A methionine sits on a helix of the target, an ABM domain-containing protein from Alphaproteobacteria, and with a phenylalanine one turn away it forms a hydrophobic patch bordered by polar and charged residues. An 85-residue helical minibinder is modelled against this patch. All structures here, and all verdicts on whether an edit helps, hurts or leaves binding alone, are computed rather than measured.

Target sequence: MYARIAEFQSTSKVNCDMIIAFFQNVMIPRNIKNGQLSCEVYRVSETTGFVISSFKNKADATKVMKIMADELNEVKGNTKIKLIEGERIFRIDQ

Starting binder: SDDDDEVLERIFDILEREVDDDGDPSDEIRAIVDDIKNWLSIVFRAFKNSGLDPDEIERRLLALMREFISKVKEDLRRRFRRRRR

Computed backbone of the complex, before any changes:
């Protein structure tokens, strides 16, 4: 199991609403079709949030990154995005 | 910008018509409309690169444009309820 977290910060509430709609309607559905297992989007404030993406392995995460690279670069033109990713080393459930 | 420029232009014409129905927009409303256009352009390129045909792109762009307008109207109503009145 492999995860990628994307923190995003927009310039306004309206732009934050629009990037979330872009994620929901465009990026996430396409990425799921191409091997992403799940995606969760969290709103932190009117202008900030983060995305948790899960993948079976690093290779699938790399494939999805290649597919969305140009879009991500366009999004970065009007939104600050920070990415971190890594292997799951353990999981504990209730 | 491409062979599908007419799709995006039609979407922009509809968006401008929605704004004009409220009279002269403020500088804030004009800036928001420009932001919506910028996002619709990003979405257009994403759908085109996914291989969707122009009719499907237009349908999806219209749906997303209406969602953007709805979110903006909701935000403005919540903040001030004074866009025109």
């Amino acid at each position: 199991m492999y995860a990628r977290i994307a923190e995003f910060q927009s310039t306004s509430k309206v732009n934050c609403d629009m990037i979330i709609a872009f994620f929901q309607n465009v990026m996430i559905p396409r990425n799921i079709k191409n091997g992403q297992l799940s995606c969760e989007v969290y709103r932190v404030s009117e202008t900030t949030g983060f995305v948790i993406s899960s993948f079976k392995n690093k290779a699938d995460a790399t494939k999805v990154m290649k597919i969305m690279a140009d879009e991500l670069n366009e999004v970065k033109g009007n939104t600050k995005i920070k990415l971190i990713e890594g292997e799951r080393i353990f999981r504990i459930d209730q | 910008s491409d062979d599908d420029d007419e799709v995006l232009e039609r979407i922009f014409d509809i968006l401008e018509r929605e704004v004009d129905d409220d009279g002269d927009p403020s500088d804030e409303i004009r800036a928001i409309v420009d932001d919506i256009k910028n996002w619709l352009s990003i979405v257009f390129r994403a759908f085109k690169n996914s291989g969707l045909d122009p009719d499907e792109i237009e349908r999806r762009l219209l749906a997303l444009m209406r969602e953007f307008i709805s979110k903006v109207k909701e935000d403005l109503r919540r903040r001030f309820r004074r866009r025109r009145r």

The binder meets the target with helices 2 and 3. On helix 2, W39 spans the patch around target M18 and F22, while I36 and, from helix 3, F68 also lean on that methionine. Residues below belong to the binder unless marked as the target's.

The first variant, E67M/K71P, changes helix 3, where E67 grazes target A21 and N25 and K71 rests on target D17. It ranks worse than the start. M67 remains peripheral and P71 hardly reaches target D17, although I32 picks up target V14. Proline lacks a backbone NH and probably disturbs the helix, but its effect is not isolated.

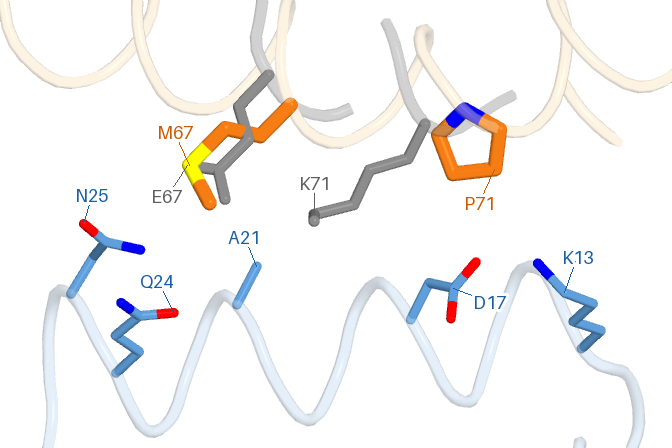
E67M/K71P near target D17, A21 and N25, with old side chains in gray, new ones in orange and target residues in blue. Each close-up shows one of several predicted models, with close polar atoms joined by dashes; some don't hold up in repeat predictions, and the text doesn't count them.

D35Q/W39Y replaces two residues that hydrogen-bond to target N15; W39 also covers target M18, I19, F22, V75 and N78. The pair is predicted to impair binding. Neither new side chain keeps the hydrogen bond, and Y39 packs only against target M18 and I19. The thinner interface plausibly explains the loss, though either edit could be responsible.

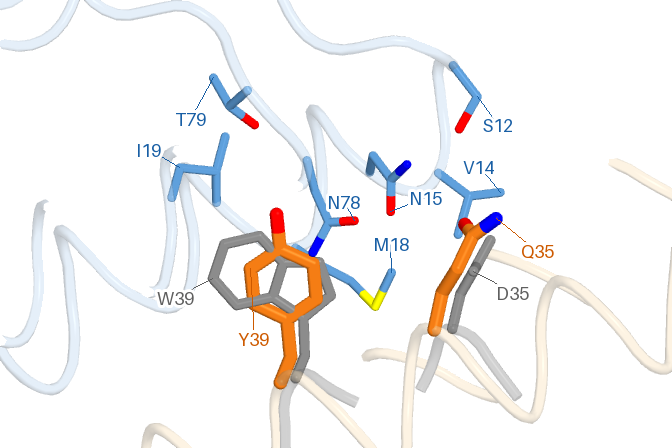
D35Q/W39Y beside target N15, M18, I19 and N78.

In L64V/V72N, the outgoing leucine touches target N25 and the outgoing valine target V14. This variant ranks worse. V64 keeps its contact, N72 only brushes target K13 and D17, and on helix 2, D35 and A46 lose target N15 and E71, respectively. Those distant losses suggest a shift in how the helices sit.

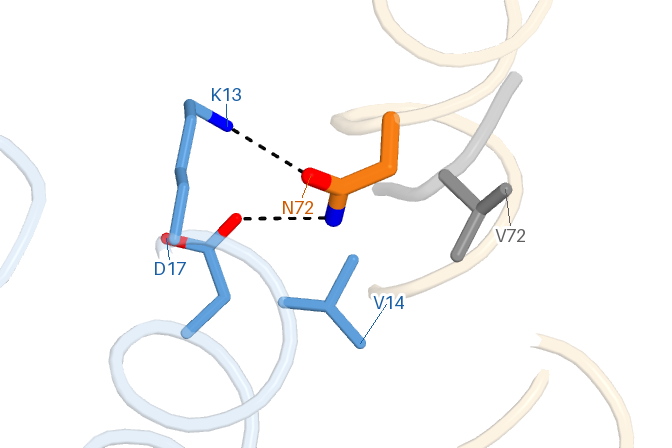
V72N with target K13, V14 and D17.

F47M/V72M puts methionines where the binder meets target V26 and V14, respectively. The ranking hardly moves, and the start is retained. Both contacts fade and V43 leaves target V26, while R78 gains a salt bridge to target E46. Either these edge contacts matter little or the new bridge compensates.

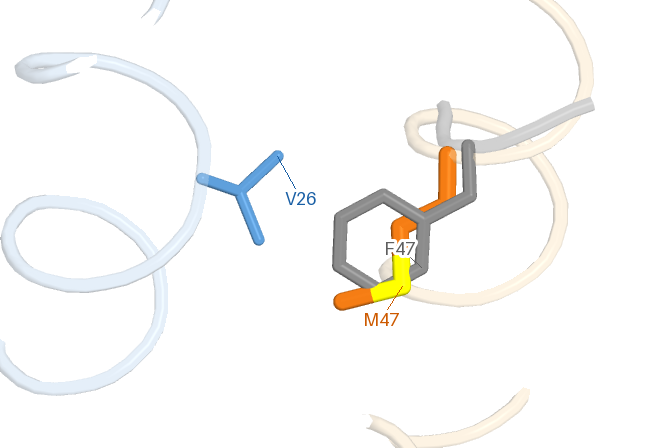
F47M next to target V26.

W39V/L64N/E67Y/F68L alters the tryptophan on the patch, L64 and E67 near target N25, and F68 on target M18. It ranks far worse, and no reliable bound arrangement emerges. Removing two large aromatics probably hollows out the interface, although the four edits cannot be separated.

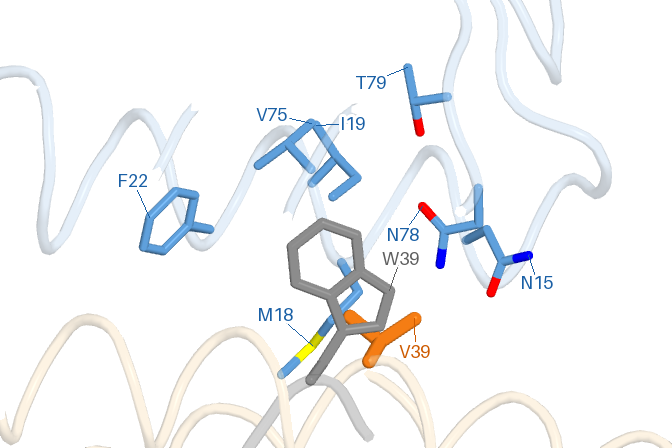
W39V among target N15, M18, I19, F22 and V75.

D5E/K71I pairs a helix 1 position that has no lasting target contact with the lysine on target D17. Predicted binding is essentially unchanged, so neither edit is kept. I71 reaches target M18 as well as D17, but D35 loses its hydrogen bond to target N15. The gain and loss may cancel.

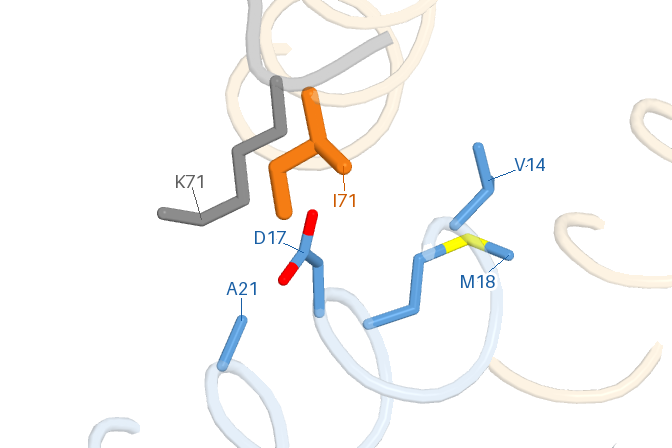
K71I facing target V14, D17, M18 and A21.

Next comes I36S/E67A, at an isoleucine lying against target M18 and a glutamate that skims target A21 and N25. It is predicted to impair binding severely, and the binder can no longer be placed with confidence. Since E67 contributes little contact, the likelier cause is a small polar serine replacing hydrophobic bulk beside the methionine.

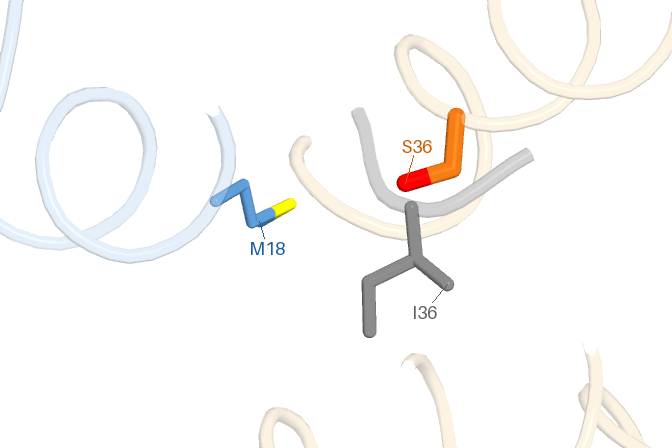
I36S by target M18, with the variant superimposed on the earlier design's pose.

A46R/F47Y/L64P/E67Q edits residues that touch target E71, V26 and N25, in that order, along with the peripheral E67. The result ranks far worse. Its placement is too uncertain to read contacts from. A proline within helix 3 is a natural suspect, and arginine may also crowd the space that alanine occupied.

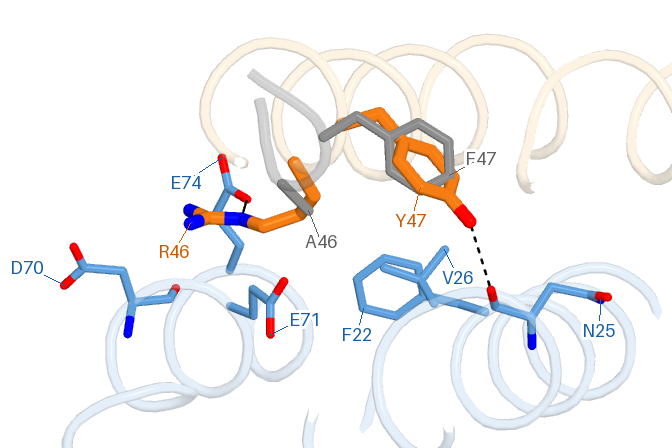
A46R/F47Y near target F22, V26, E71 and E74.

With I36V/W39Y/I42R/L64H, the changes fall on I36 at target M18, W39 across the patch, I42 at target F22 and L64 at target N25. Again the variant ranks far worse and lacks a dependable binding geometry. Pressing a charged arginine against the target's phenylalanine could be costly, as could losing the leucine.

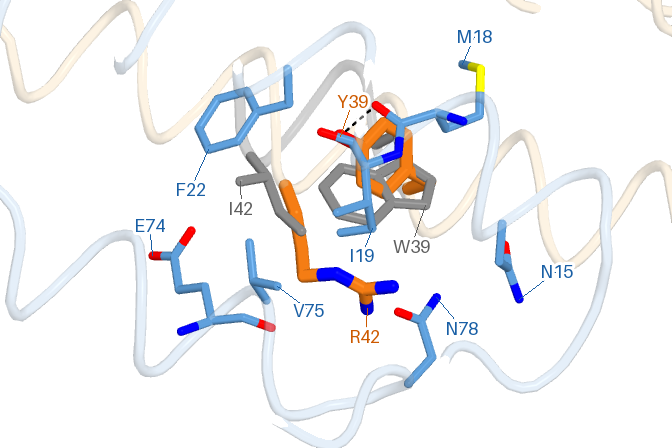
W39Y/I42R with target M18, I19, F22, E74 and V75.

F68H/R78K exchanges the phenylalanine on target M18 and an arginine close to the like-charged target K13. The edits are predicted to impair binding. H68 touches target M18 and A21, and K78 has no stable partner. Meanwhile I36 slips from target M18 to V14, and D35 loses its bond to target N15. The more polar histidine may support the hydrophobic cluster less well.

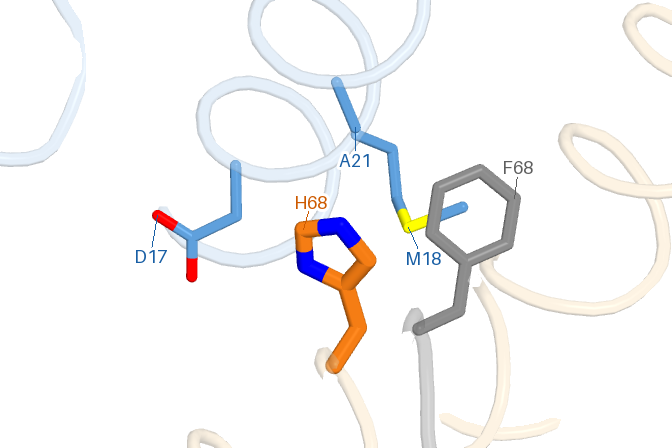
F68H beside target D17, M18 and A21.

W39M/R78S changes the tryptophan spanning the patch and that same arginine near target K13. This variant ranks better and becomes the best design so far. M39 retains target M18, I19 and F22 without the hydrogen bond, I42 gains target V75, and A46 loses target E71. S78 makes no persistent contact. Relief of charge repulsion may help, or flexible methionine may let helix 2 settle differently. Both edits are carried forward.

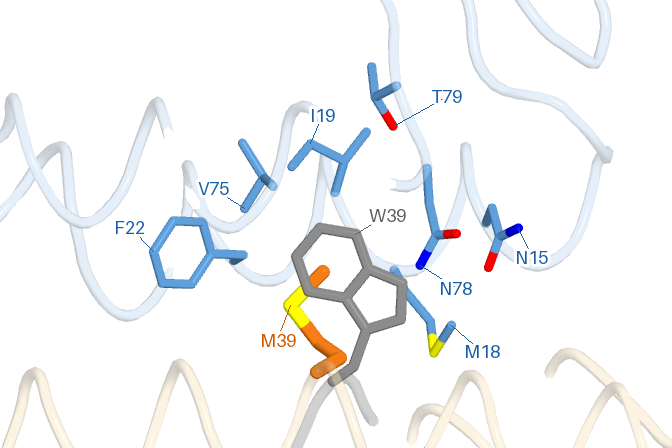
W39M among target N15, M18, I19, F22 and V75.

On that background, V43A/N49R edits a valine touching target F22 and V26 and an asparagine with no regular partner. It is predicted to improve binding, and takes over as the best design so far. R49 forms salt bridges with target D70, E71 and E74, while A43 keeps only target F22. E67 now packs against target A21 and hydrogen-bonds to target N25, though some packing around target V14, N15 and M18 is lost. A long cationic side chain reaching an acidic cluster is the likeliest benefit, but the smaller residue at 43 may contribute.

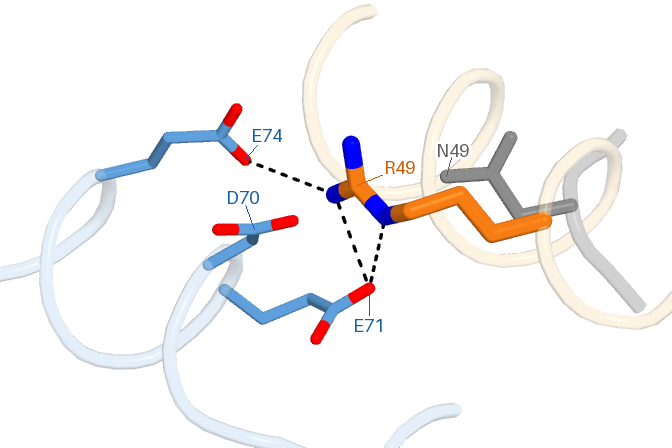
N49R with target D70, E71 and E74.

A46L/L64E/F68L/R79Q replaces A46 on target E71, L64 on target N25, F68 on target M18 and A21, and R79 at the fringe of target V14. A large impairment of binding is predicted, with no trustworthy model of the complex. Crowding at 46, charge at 64 and loss of the ring at 68 are all possible causes.

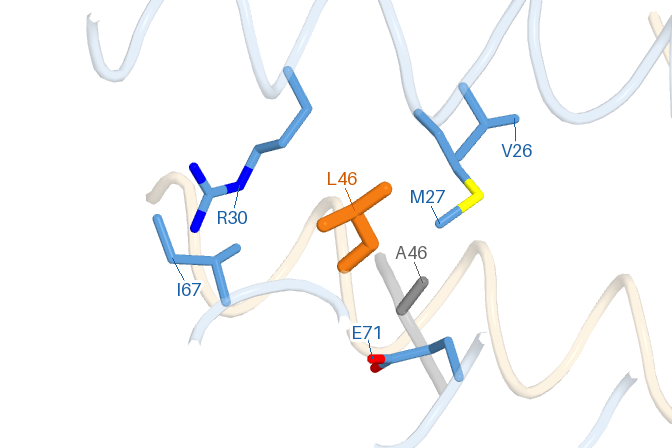
A46L near target V26, M27, R30, I67 and E71.

In S50D/K71R, the serine just reaches target R30 and the lysine lies on target D17. The variant ranks worse than the best design so far. Yet D50 forms a salt bridge with target R30, R71 adds target A21, and helix 2 gains packing elsewhere. The contacts do not explain this result.

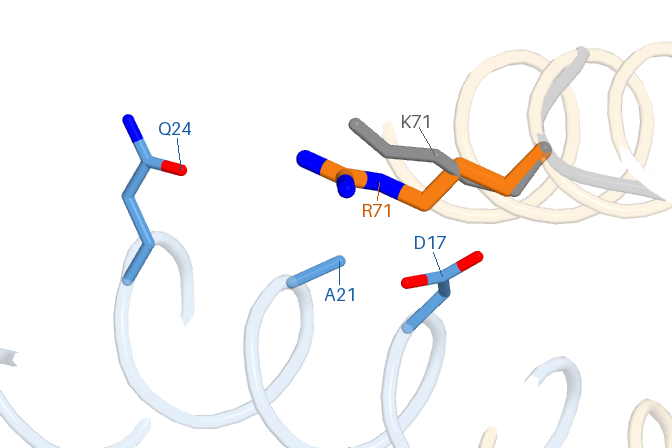
K71R facing target D17, A21 and Q24.

D4Q/V7I/D35M/F47W combines two helix 1 positions outside the interface with D35, now only loosely near target N15, M18 and N78, and F47 on target V26. It ranks about level and is not adopted. M35 packs against those same neighbours, W47 holds target V26, and M39 regains target M18. Extra packing here apparently brings little net benefit.

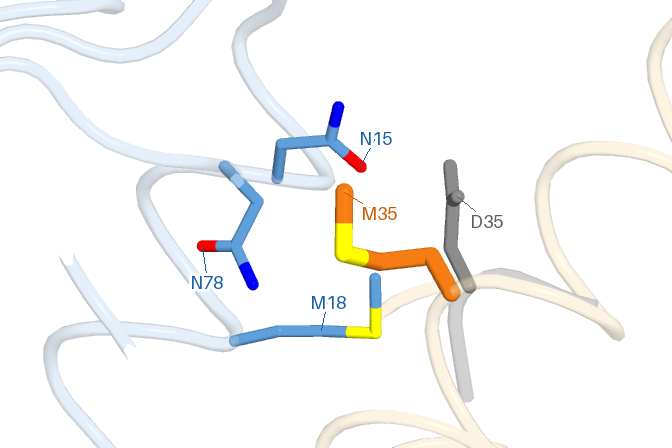
D35M beside target N15, M18 and N78.

M39F/R49Q swaps the methionine on target I19 and F22 and the arginine bridging the target's acidic cluster. Binding is predicted to stay much the same, so M39 and R49 remain. F39 adds target M18, while Q49 trades the salt bridges for a hydrogen bond to target R30. Aromatic packing may offset the lost charge pairing, or those bridges may matter less than they appear to.

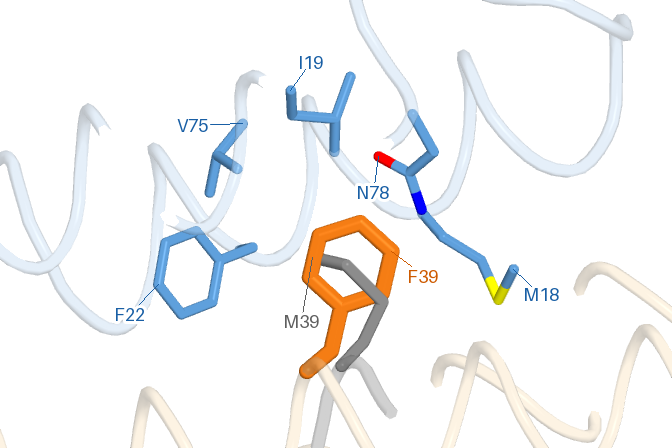
M39F among target M18, I19, F22, V75 and N78.

I36V/I42T/A43F/F68I redistributes bulk over the patch: I36 and F68 share target M18, I42 and A43 share target F22, and I42 also meets target E74 and V75. It ranks worse. F43 spreads over target A21, F22 and V26, and T42 hydrogen-bonds to target E74 but gives up target V75. V36 and I68 keep target M18, while A46 loses target E71 and R49 loses target D70. The large ring may displace helix 2, or the three smaller side chains may fit less snugly.

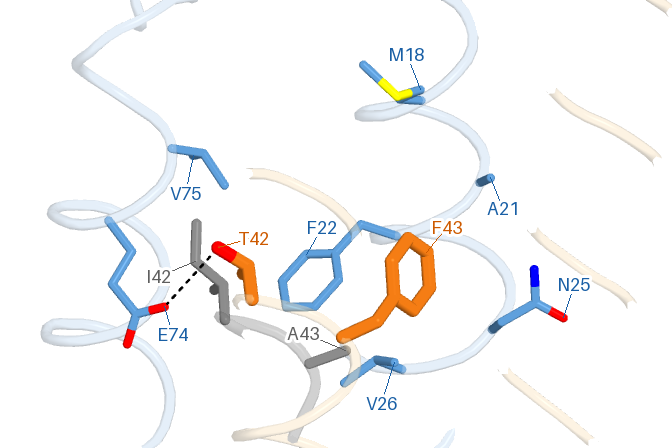
I42T/A43F with target A21, F22, V26, E74 and V75.

E6A/M39Y/S50E/K71I changes E6, which lacks a steady target partner, M39 on target I19 and F22, S50 at the edge of target R30, and K71 on target D17. The combination is predicted to improve binding, and all four edits are kept. Y39 covers target M18, I19, F22 and V75 and hydrogen-bonds to target N15. E50 lies along target R30 and forms a salt bridge with target K33, I71 adds target M18, and D35 bonds to target N78. Tyrosine plausibly supplies both a packing surface and a polar tip, while glutamate reaches farther than aspartate. No edit can claim the gain alone: Y39 appeared earlier in variants that ranked worse, and I71 in a neutral one, so context probably matters.

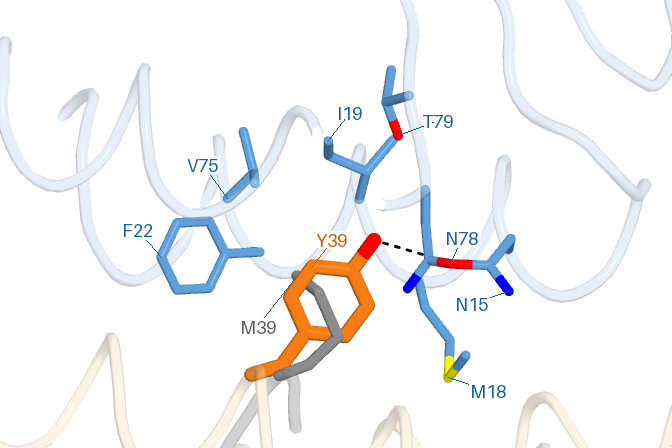
M39Y among target N15, M18, I19, F22 and V75.

This variant is the best overall. It carries E6A/W39Y/V43A/N49R/S50E/K71I/R78S relative to the start, ranks far better than that design, and has a confidently predicted interface.

Final binder: SDDDDAVLERIFDILEREVDDDGDPSDEIRAIVDDIKNYLSIAFRAFKREGLDPDEIERRLLALMREFISIVKEDLRSRFRRRRR

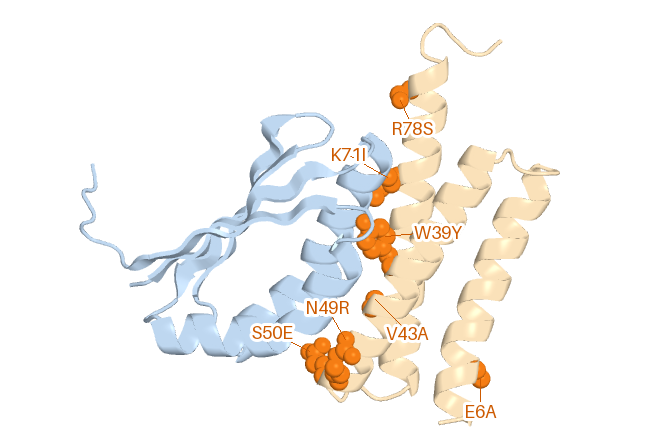
The whole final complex, with the target in pale blue, the binder in pale orange and side chains that differ from the start as orange spheres.

Against this target, the predictions favor a hydrophobic centre over target M18 and F22, built from I36, I42 and F68 and extended by I71. Position 39 suits a sizeable, mostly nonpolar side chain. Tryptophan, methionine and phenylalanine are all accommodated, and tyrosine, in the final setting, joins D35 in hydrogen-bonding to target N15. Alanines fit at 43 and 46, whereas position 47, on target V26, tolerates several hydrophobic residues.

Around that centre, the favored design matches charges: R45 and R49 face target D70, E71 and E74, E50 faces target R30 and K33, and neutral S78 replaces a positive charge near target K13. An added salt bridge is nevertheless no guarantee of better predicted binding. Although the evidence comes from combined edits, the predictions argue against proline in helix 3, replacing L64, bulky residues at 43 or 46, and smaller or more polar side chains at 36, 42 and 68.